A minibinder against the molybdopterin synthase sulfur carrier subunit

The binder covered a patch of β-strands and adjoining loops, including the C-terminal tail, on the molybdopterin synthase sulfur carrier subunit from Eurotiomycetidae. All structures and outcomes described here are predictions from a structural model, plausible but untested by experiment.

Target sequence: MTGPANNPRTGIGRQTPTSSSSHNLHSKAMATHSSNPVSQGTFTIHYFATASQFTTKNTECLPAPLPLAQLSPLLEERYPGIREKVLVSCGVSLDGEYVDVEEDAQTIIQAGSEVAIIPPVSSG

Starting binder, 77 residues: PEYGYLVRFLDGNGNEIKLLMFYYDKDDPNPKYSSKEEMFEDMERRIEETKKKYNVARVMRFRMPKDKMLAIYQILQ

Folding the sequences together gives this model.
């Protein structure tokens, strides 16, 4: 029996671990690949200037989805006083677009989104 | 409403390196740009230049009403 060529060589490449670039593949939205992040999980918030000083953070992850109207109460619960001392005068940006937290109440912050708290210039 | 762009550059630690502002307003008595397209071209050019000059890990673009943007930018000039 002459069989056609058998190629029993299964390409056992050593399971070359994809190099460190596979680090955090399944949940890291901020170093994003081309593929979309998951729709549930967290969004990232960025604090600038006095907001960063008040929270002692440049950035953090918060649970998503979150209605935009719930952002200010959520931050006040975590950082008492932030609403009156910081947020009342801040711009808020969602994925690079200015939003009005009260007028855009129906907007939902999705997992993988980026929010920024942008205080005005200080007034002395 | 008139809109502009606030562009923030962050280093690897999340610290702000630089802040730039861009807007087009056809009614400005001293306009910097002839068109919105010219503004966007300058913005992208300046972003590329800044990334080459500084150790930039992140560029963030914020589109916002011009009056909000100018209030933020005035102190940093």
């Amino acid at each position: 029996m002459t069989g056609p060529a058998n190629n029993p060589r299964t390409g056992i490449g050593r399971q070359t671990p994809t190099s460190s670039s596979s680090h955090n593949l399944h949940s890291k939205a901020m170093a994003t690949h081309s593929s979309n992040p998951v729709s549930q999980g967290t969004f990232t918030i960025h604090y600038f200037a006095t907001a960063s000083q008040f929270t002692t953070k440049n950035t953090e992850c918060l649970p998503a989805p979150l209605p935009l109207a719930q952002l200010s109460p959520l931050l006040e619960e975590r950082y008492p006083g932030i609403r009156e001392k910081v947020l009342v005068s801040c711009g808020v940006s969602l994925d690079g677009e200015y939003v009005d937290v009260e007028e855009d109440a129906q907007t939902i912050i999705q997992a993988g989104s980026e929010v920024a708290i942008i205080p005005p210039v200080s007034s002395g | 409403p008139e809109y502009g762009y606030l562009v923030r550059f962050l280093d690897g630690n999340g610290n702000e390196i630089k802040l730039l502002m861009f807007y087009y307003d056809k009614d400005d008595p001293n306009p910097k740009y002839s068109s919105k397209e010219e503004m966007f071209e300058d913005m992208e050019r300046r972003i590329e230049e800044t990334k080459k000059k500084y150790n930039v890990a992140r560029v963030m673009r914020f589109r916002m009403p011009k009056d909000k943007m100018l209030a933020i930018y005035q102190i940093l000039q």

Initially, the binder's third strand supplied much of the interface. Its Phe62 lay against target Phe48, Ser93, Ala116 and Ile118, its Arg58 formed a salt bridge with target Glu114, and its Arg63 paired with the backbone of target Gly96 and Tyr98. Each candidate was made from, and compared with, the best design so far, called the reference.

1. Mutating phenylalanine 62 to leucine and glutamine 74 to asparagine made predicted affinity fall sharply. The candidate could not be placed reliably on the target. Leucine may have covered the patch around target Phe48 and Ile118 less fully than the ring, although the shortening of Gln74, which had grazed target Val121 from the second helix, could also have mattered.

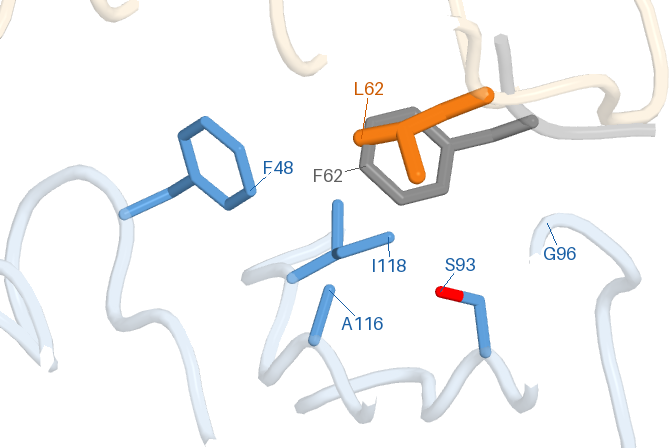
Phenylalanine 62 (gray) to leucine (orange), with target Phe48, Ser93, Gly96, Ala116 and Ile118 in blue. Only one of the repeated predictions is pictured each time, with dashes for its possible hydrogen bonds; the description keeps to bonds found in a majority of the models.

2. Arginine 8 to tyrosine, with glycine 14 to glutamine, was strongly favored by the calculation. On the first strand, Tyr8 kept arginine's contact with target Phe48 and added Ile118, plausibly because a ring suits these nonpolar residues better than a charge. Loop residue 14 exchanged a glancing contact with target Asn58 for packing against Thr59. Both mutations were carried forward.

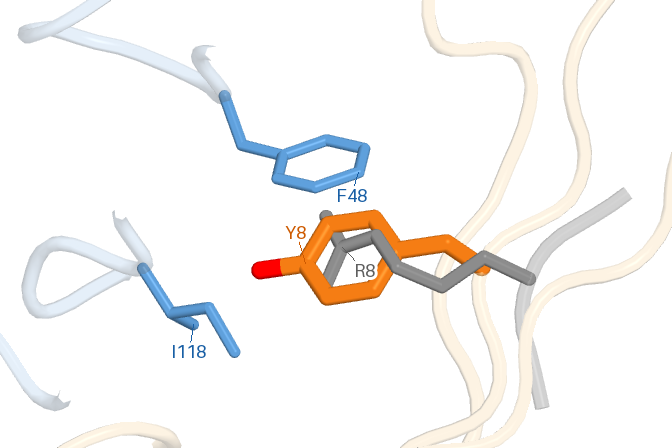
Arginine 8 to tyrosine, beside target Phe48 and Ile118.

3. With glycine 4 to leucine and leucine 19 to arginine, predicted affinity rose. The new strand residues only brushed target Val121 and Ala49, respectively, so the benefit may have been indirect. The binder shifted, bringing its Leu6 and Met21 against target Val121 and its Met64 against target Gly91, while its Ile72 lost contacts. This candidate became the reference.

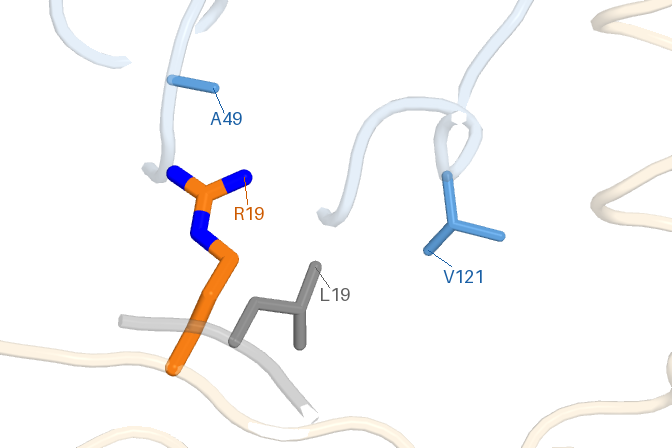
Leucine 19 to arginine, with target Ala49 and Val121.

4. The candidate combining tyrosine 8 to arginine and leucine 76 to phenylalanine underperformed badly in silico. No dependable binding arrangement emerged. Tyr8 had rested on target Phe48, and helical Leu76 on target Ser89. The result fitted a preference for a ring at position 8, but extra bulk at position 76 was another possible cause.

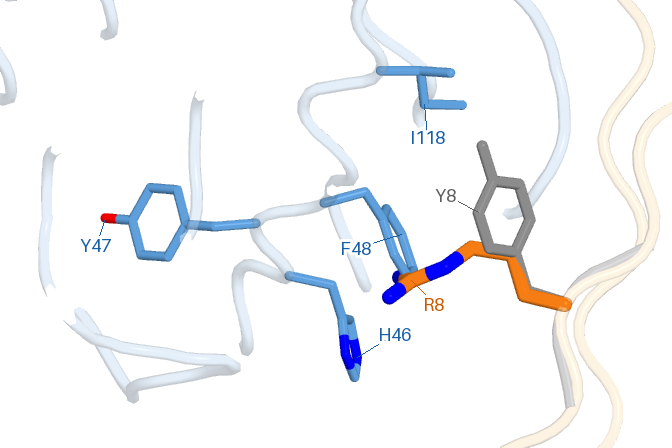
Tyrosine 8 to arginine, overlaid on the earlier pose near target His46, Phe48 and Ile118.

5. Leucine 4 to asparagine and methionine 69 to arginine were together predicted to be very harmful. Loop residue Met69 had lain against target Gly91 and Ile118, a surface probably ill suited to a charge. Neither new residue held a lasting contact, and binder Met21 lost its hold on target Val121.

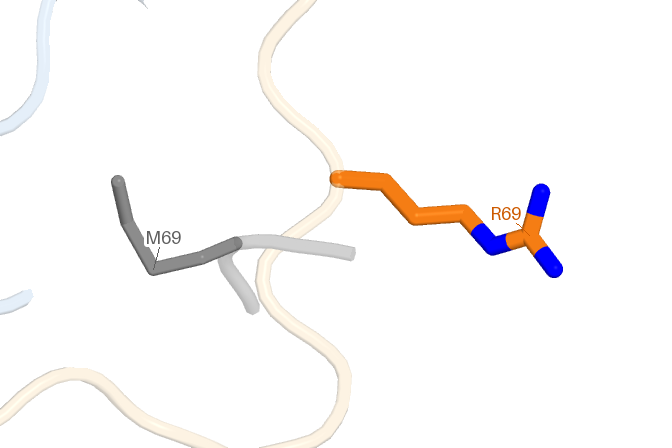
Methionine 69 to arginine, with the old binder superimposed on the new pose.

6. Changing tyrosine 8 to tryptophan and tyrosine 73 to isoleucine was expected to hurt. Trp8 retained target Phe48 and reached Pro119, but helical residue 73 gave up target Pro120 and Ser122, keeping only Val121. Binder Leu6 also left target Val121, so thinner coverage of the tail may have outweighed any gain from the larger ring.

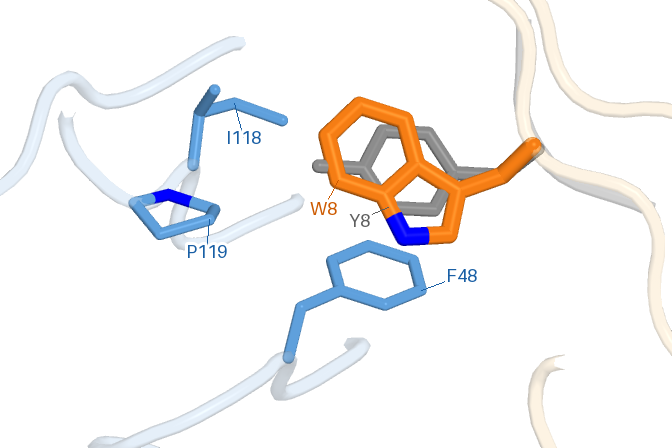
Tyrosine 8 to tryptophan, with target Phe48, Ile118 and Pro119.

7. Lysine 68 to arginine, with leucine 70 to isoleucine, left predicted affinity essentially unchanged. Both loop mutations preserved side-chain character. Arg68 stayed against target Tyr98 and added a salt bridge to Asp100, while residue 70 skimmed target Pro120 instead of Val121. The pair brought no evident net benefit, and the reference was retained.

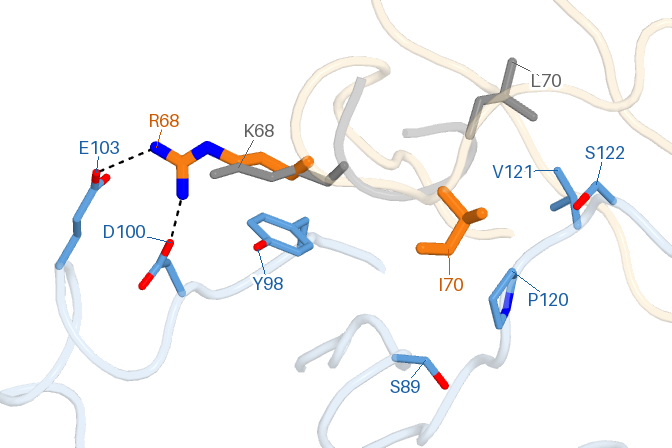
Lysine 68 to arginine and leucine 70 to isoleucine, near target Tyr98, Asp100, Pro120 and Val121.

8. Arginine 19 to lysine plus phenylalanine 62 to leucine was heavily disfavored by the calculation. Leu62 touched target Gly96 and Ile118 but no longer Phe48, Ser93 or Ala116, and Lys19 made no persistent contact. This supported the inference that leucine cannot span the surface covered by the flat ring.

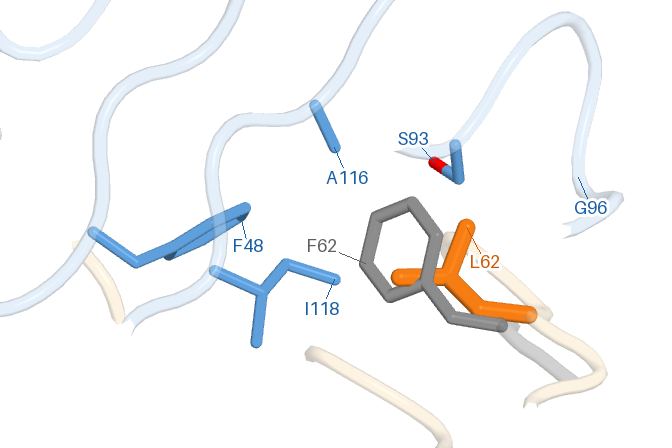
Phenylalanine 62 to leucine, among target Phe48, Ser93, Gly96, Ala116 and Ile118.

9. A candidate carrying glutamine 14 to glycine and alanine 57 to valine outperformed the reference in silico. Local contacts did not explain this: restoring glycine removed a hydrogen bond to target Asn58 and contact with Thr59, and Val57 did not engage the target. Valine may have suited the third strand, or glycine the loop. Elsewhere, binder Arg19 met target Val121, and binder Met69 gained a backbone hydrogen bond to that residue. Both mutations were kept.

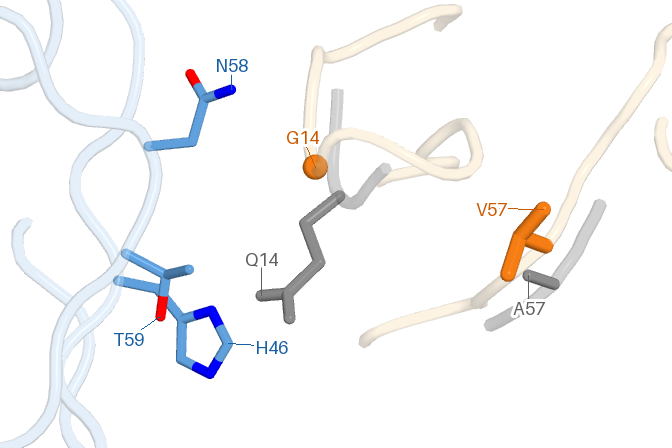
Glutamine 14 to glycine and alanine 57 to valine, with target His46, Asn58 and Thr59.

10. After mutation of arginine 61 to tyrosine and phenylalanine 62 to tyrosine, predicted affinity fell steeply. Tyr62 kept the same target neighbors, and residue 61 remained peripheral. The binder moved, however, separating its Tyr8 from target Ile118 and its Arg19 from target Val121. The added hydroxyl at position 62 may have been difficult to bury.

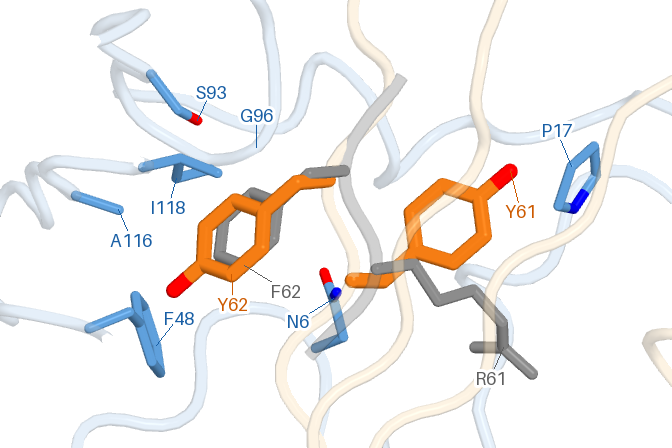
Arginine 61 and phenylalanine 62 to tyrosine near target Phe48, Gly96 and Ile118, with the old binder overlaid on the new pose.

11. Aspartate 28 to serine and lysine 68 to serine were jointly predicted to be harmful. Loop position 28 lay outside the interface throughout. Ser68 still met target Tyr98, but the pose changed and binder Leu6 and Met64 lost contacts. A short, neutral side chain may have supported this edge less well than lysine.

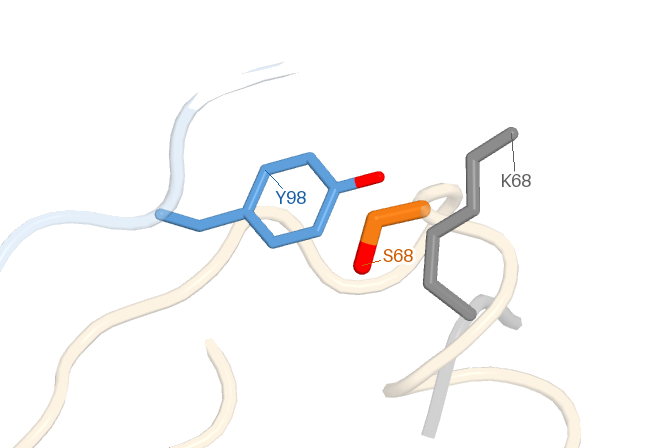
Lysine 68 to serine, beside target Tyr98.

12. Leucine 4 to tryptophan, with alanine 71 to valine, was expected to hurt considerably. Ala71, in the second helix, had shared a backbone hydrogen bond with target Val121, whereas Val71 merely grazed target Pro120 in an altered pose. Trp4 found no stable partner. Valine's branching, generally unfavorable in helices, may have disturbed the backbone pairing.

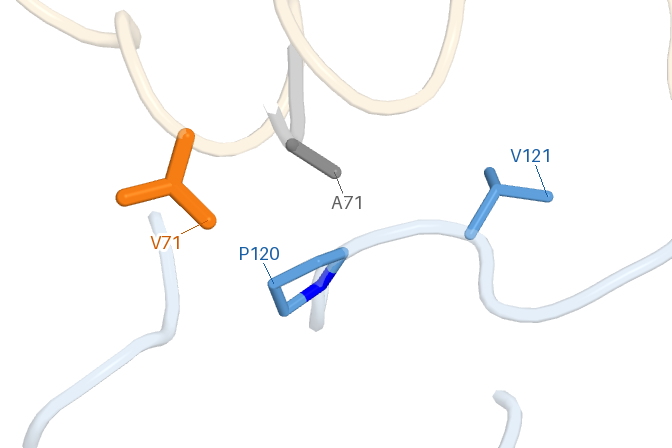
Alanine 71 to valine, beside target Pro120 and Val121.

13. Pairing arginine 58 to serine with methionine 64 to valine produced a large fall in predicted affinity. The salt bridge to target Glu114 disappeared, and Val64 kept target Tyr98 but lacked methionine's reach to Gly91, Ser93 and Ile118. The binder also shifted. Either shortening on the third strand could have been responsible.

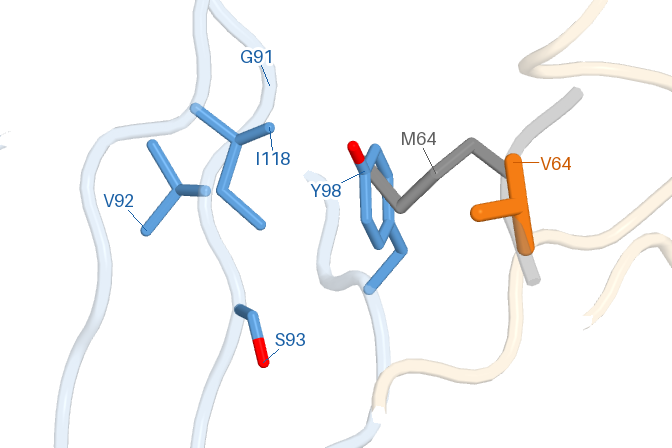
Methionine 64 to valine, with target Gly91, Ser93, Tyr98 and Ile118.

14. Arginine 58 to glycine and phenylalanine 62 to tyrosine together underperformed by a wide margin in silico. The charge pairing with target Glu114 was again lost, while Tyr62 kept its neighbors except target Gly96 as the binder moved. Glycine may also have loosened the strand, and the hydroxyl remained a possible liability.

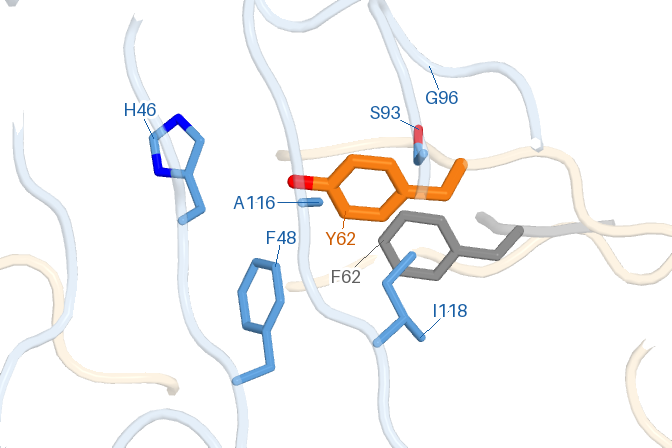
Phenylalanine 62 to tyrosine, among target Phe48, Ser93, Gly96, Ala116 and Ile118.

15. The combination of phenylalanine 62 to glutamine and methionine 69 to leucine was strongly disfavored by the calculation. Its placement was too uncertain for contacts to be read. Both original side chains had covered target Ile118, and polar glutamine was probably a poor substitute for the ring there.

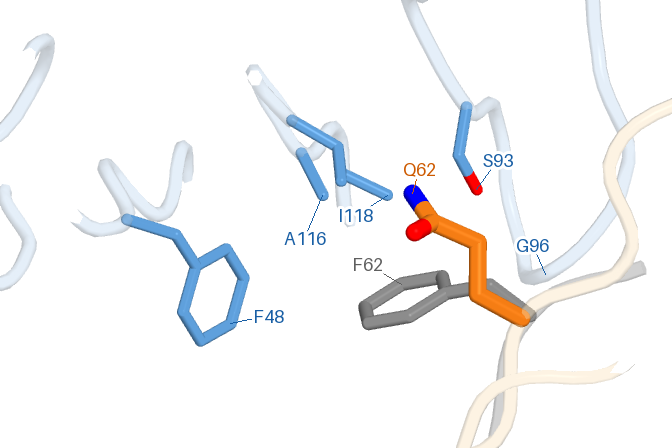
Phenylalanine 62 to glutamine, overlaid on the earlier pose near target Phe48, Ala116 and Ile118.

16. With leucine 6 to phenylalanine and arginine 19 to tryptophan, predicted affinity fell markedly. Both strand residues still touched target Val121, but their bulk may have displaced the binder. Its Tyr8 and Met69 left target Ile118 and its Asn13 lost a hydrogen bond to target Asn58, losses that new contacts from the second helix apparently did not offset.

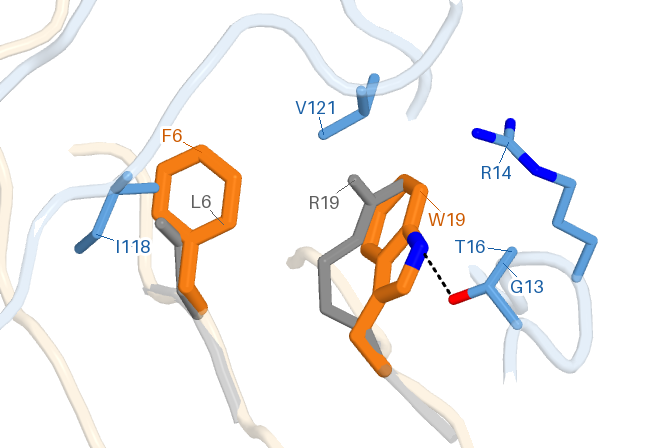
Leucine 6 to phenylalanine and arginine 19 to tryptophan near target Ile118 and Val121, with the old binder overlaid on the new pose.

17. Proline 65 to phenylalanine, alongside methionine 69 to tyrosine, was predicted to be highly harmful. Phe65 only skimmed target Tyr98, against which proline had rested. Tyr69 touched target Val121 and hydrogen-bonded to its backbone, but abandoned Gly91 and Ile118 as the pose shifted. Rigid rings may have fitted poorly where compact proline and flexible methionine had sat.

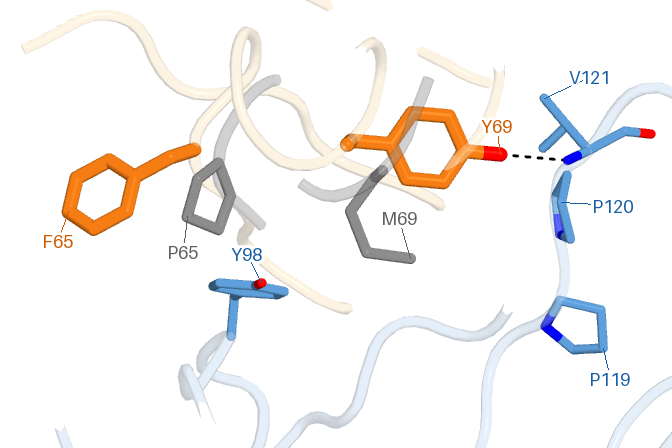
Proline 65 to phenylalanine and methionine 69 to tyrosine near target Tyr98 and Val121, with the old binder overlaid on the new pose.

18. Mutating arginine 19 to alanine and lysine 68 to glutamine was expected to hurt. Ala19 did not reach target Val121, although Gln68 stayed against target Tyr98. The binder settled differently, its Met69 losing target Ile118 and the backbone bond to Val121. Lost length or lost positive charge could each have contributed.

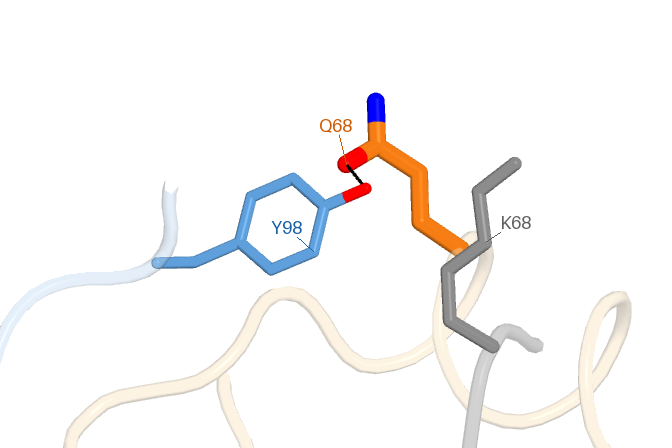
Lysine 68 to glutamine, beside target Tyr98.

Candidate 9 was the best design overall, with a confidently modelled interface and a predicted affinity far above that of the start. It retained glycine 4 to leucine, arginine 8 to tyrosine, leucine 19 to arginine and alanine 57 to valine.

Final binder: PEYLYLVYFLDGNGNEIKRLMFYYDKDDPNPKYSSKEEMFEDMERRIEETKKKYNVVRVMRFRMPKDKMLAIYQILQ

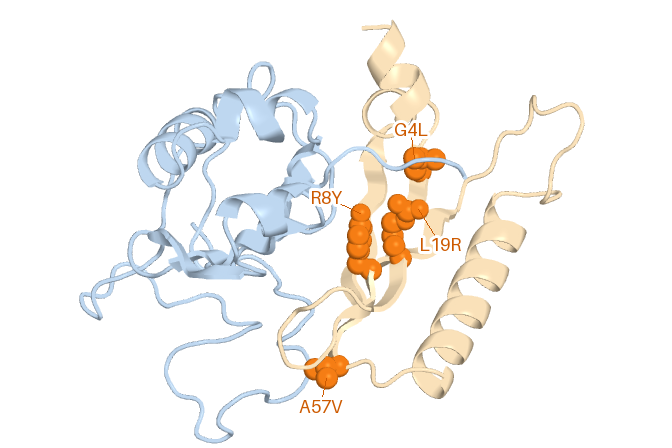
The final complex, with the target pale blue, the binder pale orange and side chains differing from the start as orange spheres.

Because mutations came in pairs, preferences at single positions remained inferences. The predictions favored nonpolar coverage of the target surface around Phe48, Gly91 and Ile118, supplied by a phenyl ring at binder position 62, tyrosine at 8, and long, flexible methionines at 64 and 69. Along the target's tail, they favored binder Leu6 and Arg19 against target Val121, with backbone hydrogen bonds to it from binder Met69 and Ala71. The favored design also paired its Arg58 with target Glu114 and set its compact Pro65 and a long, positive side chain at 68 against target Tyr98. Binder Arg63 provided backbone pairing and a salt bridge to target Glu97, but was never varied.

The calculation disfavored candidates that replaced binder Phe62 or Met69, shortened residues 58, 64 or 68, put valine at 71, or crowded target Val121 with large aromatic rings. New peripheral contacts did not rescue candidates that loosened this central arrangement.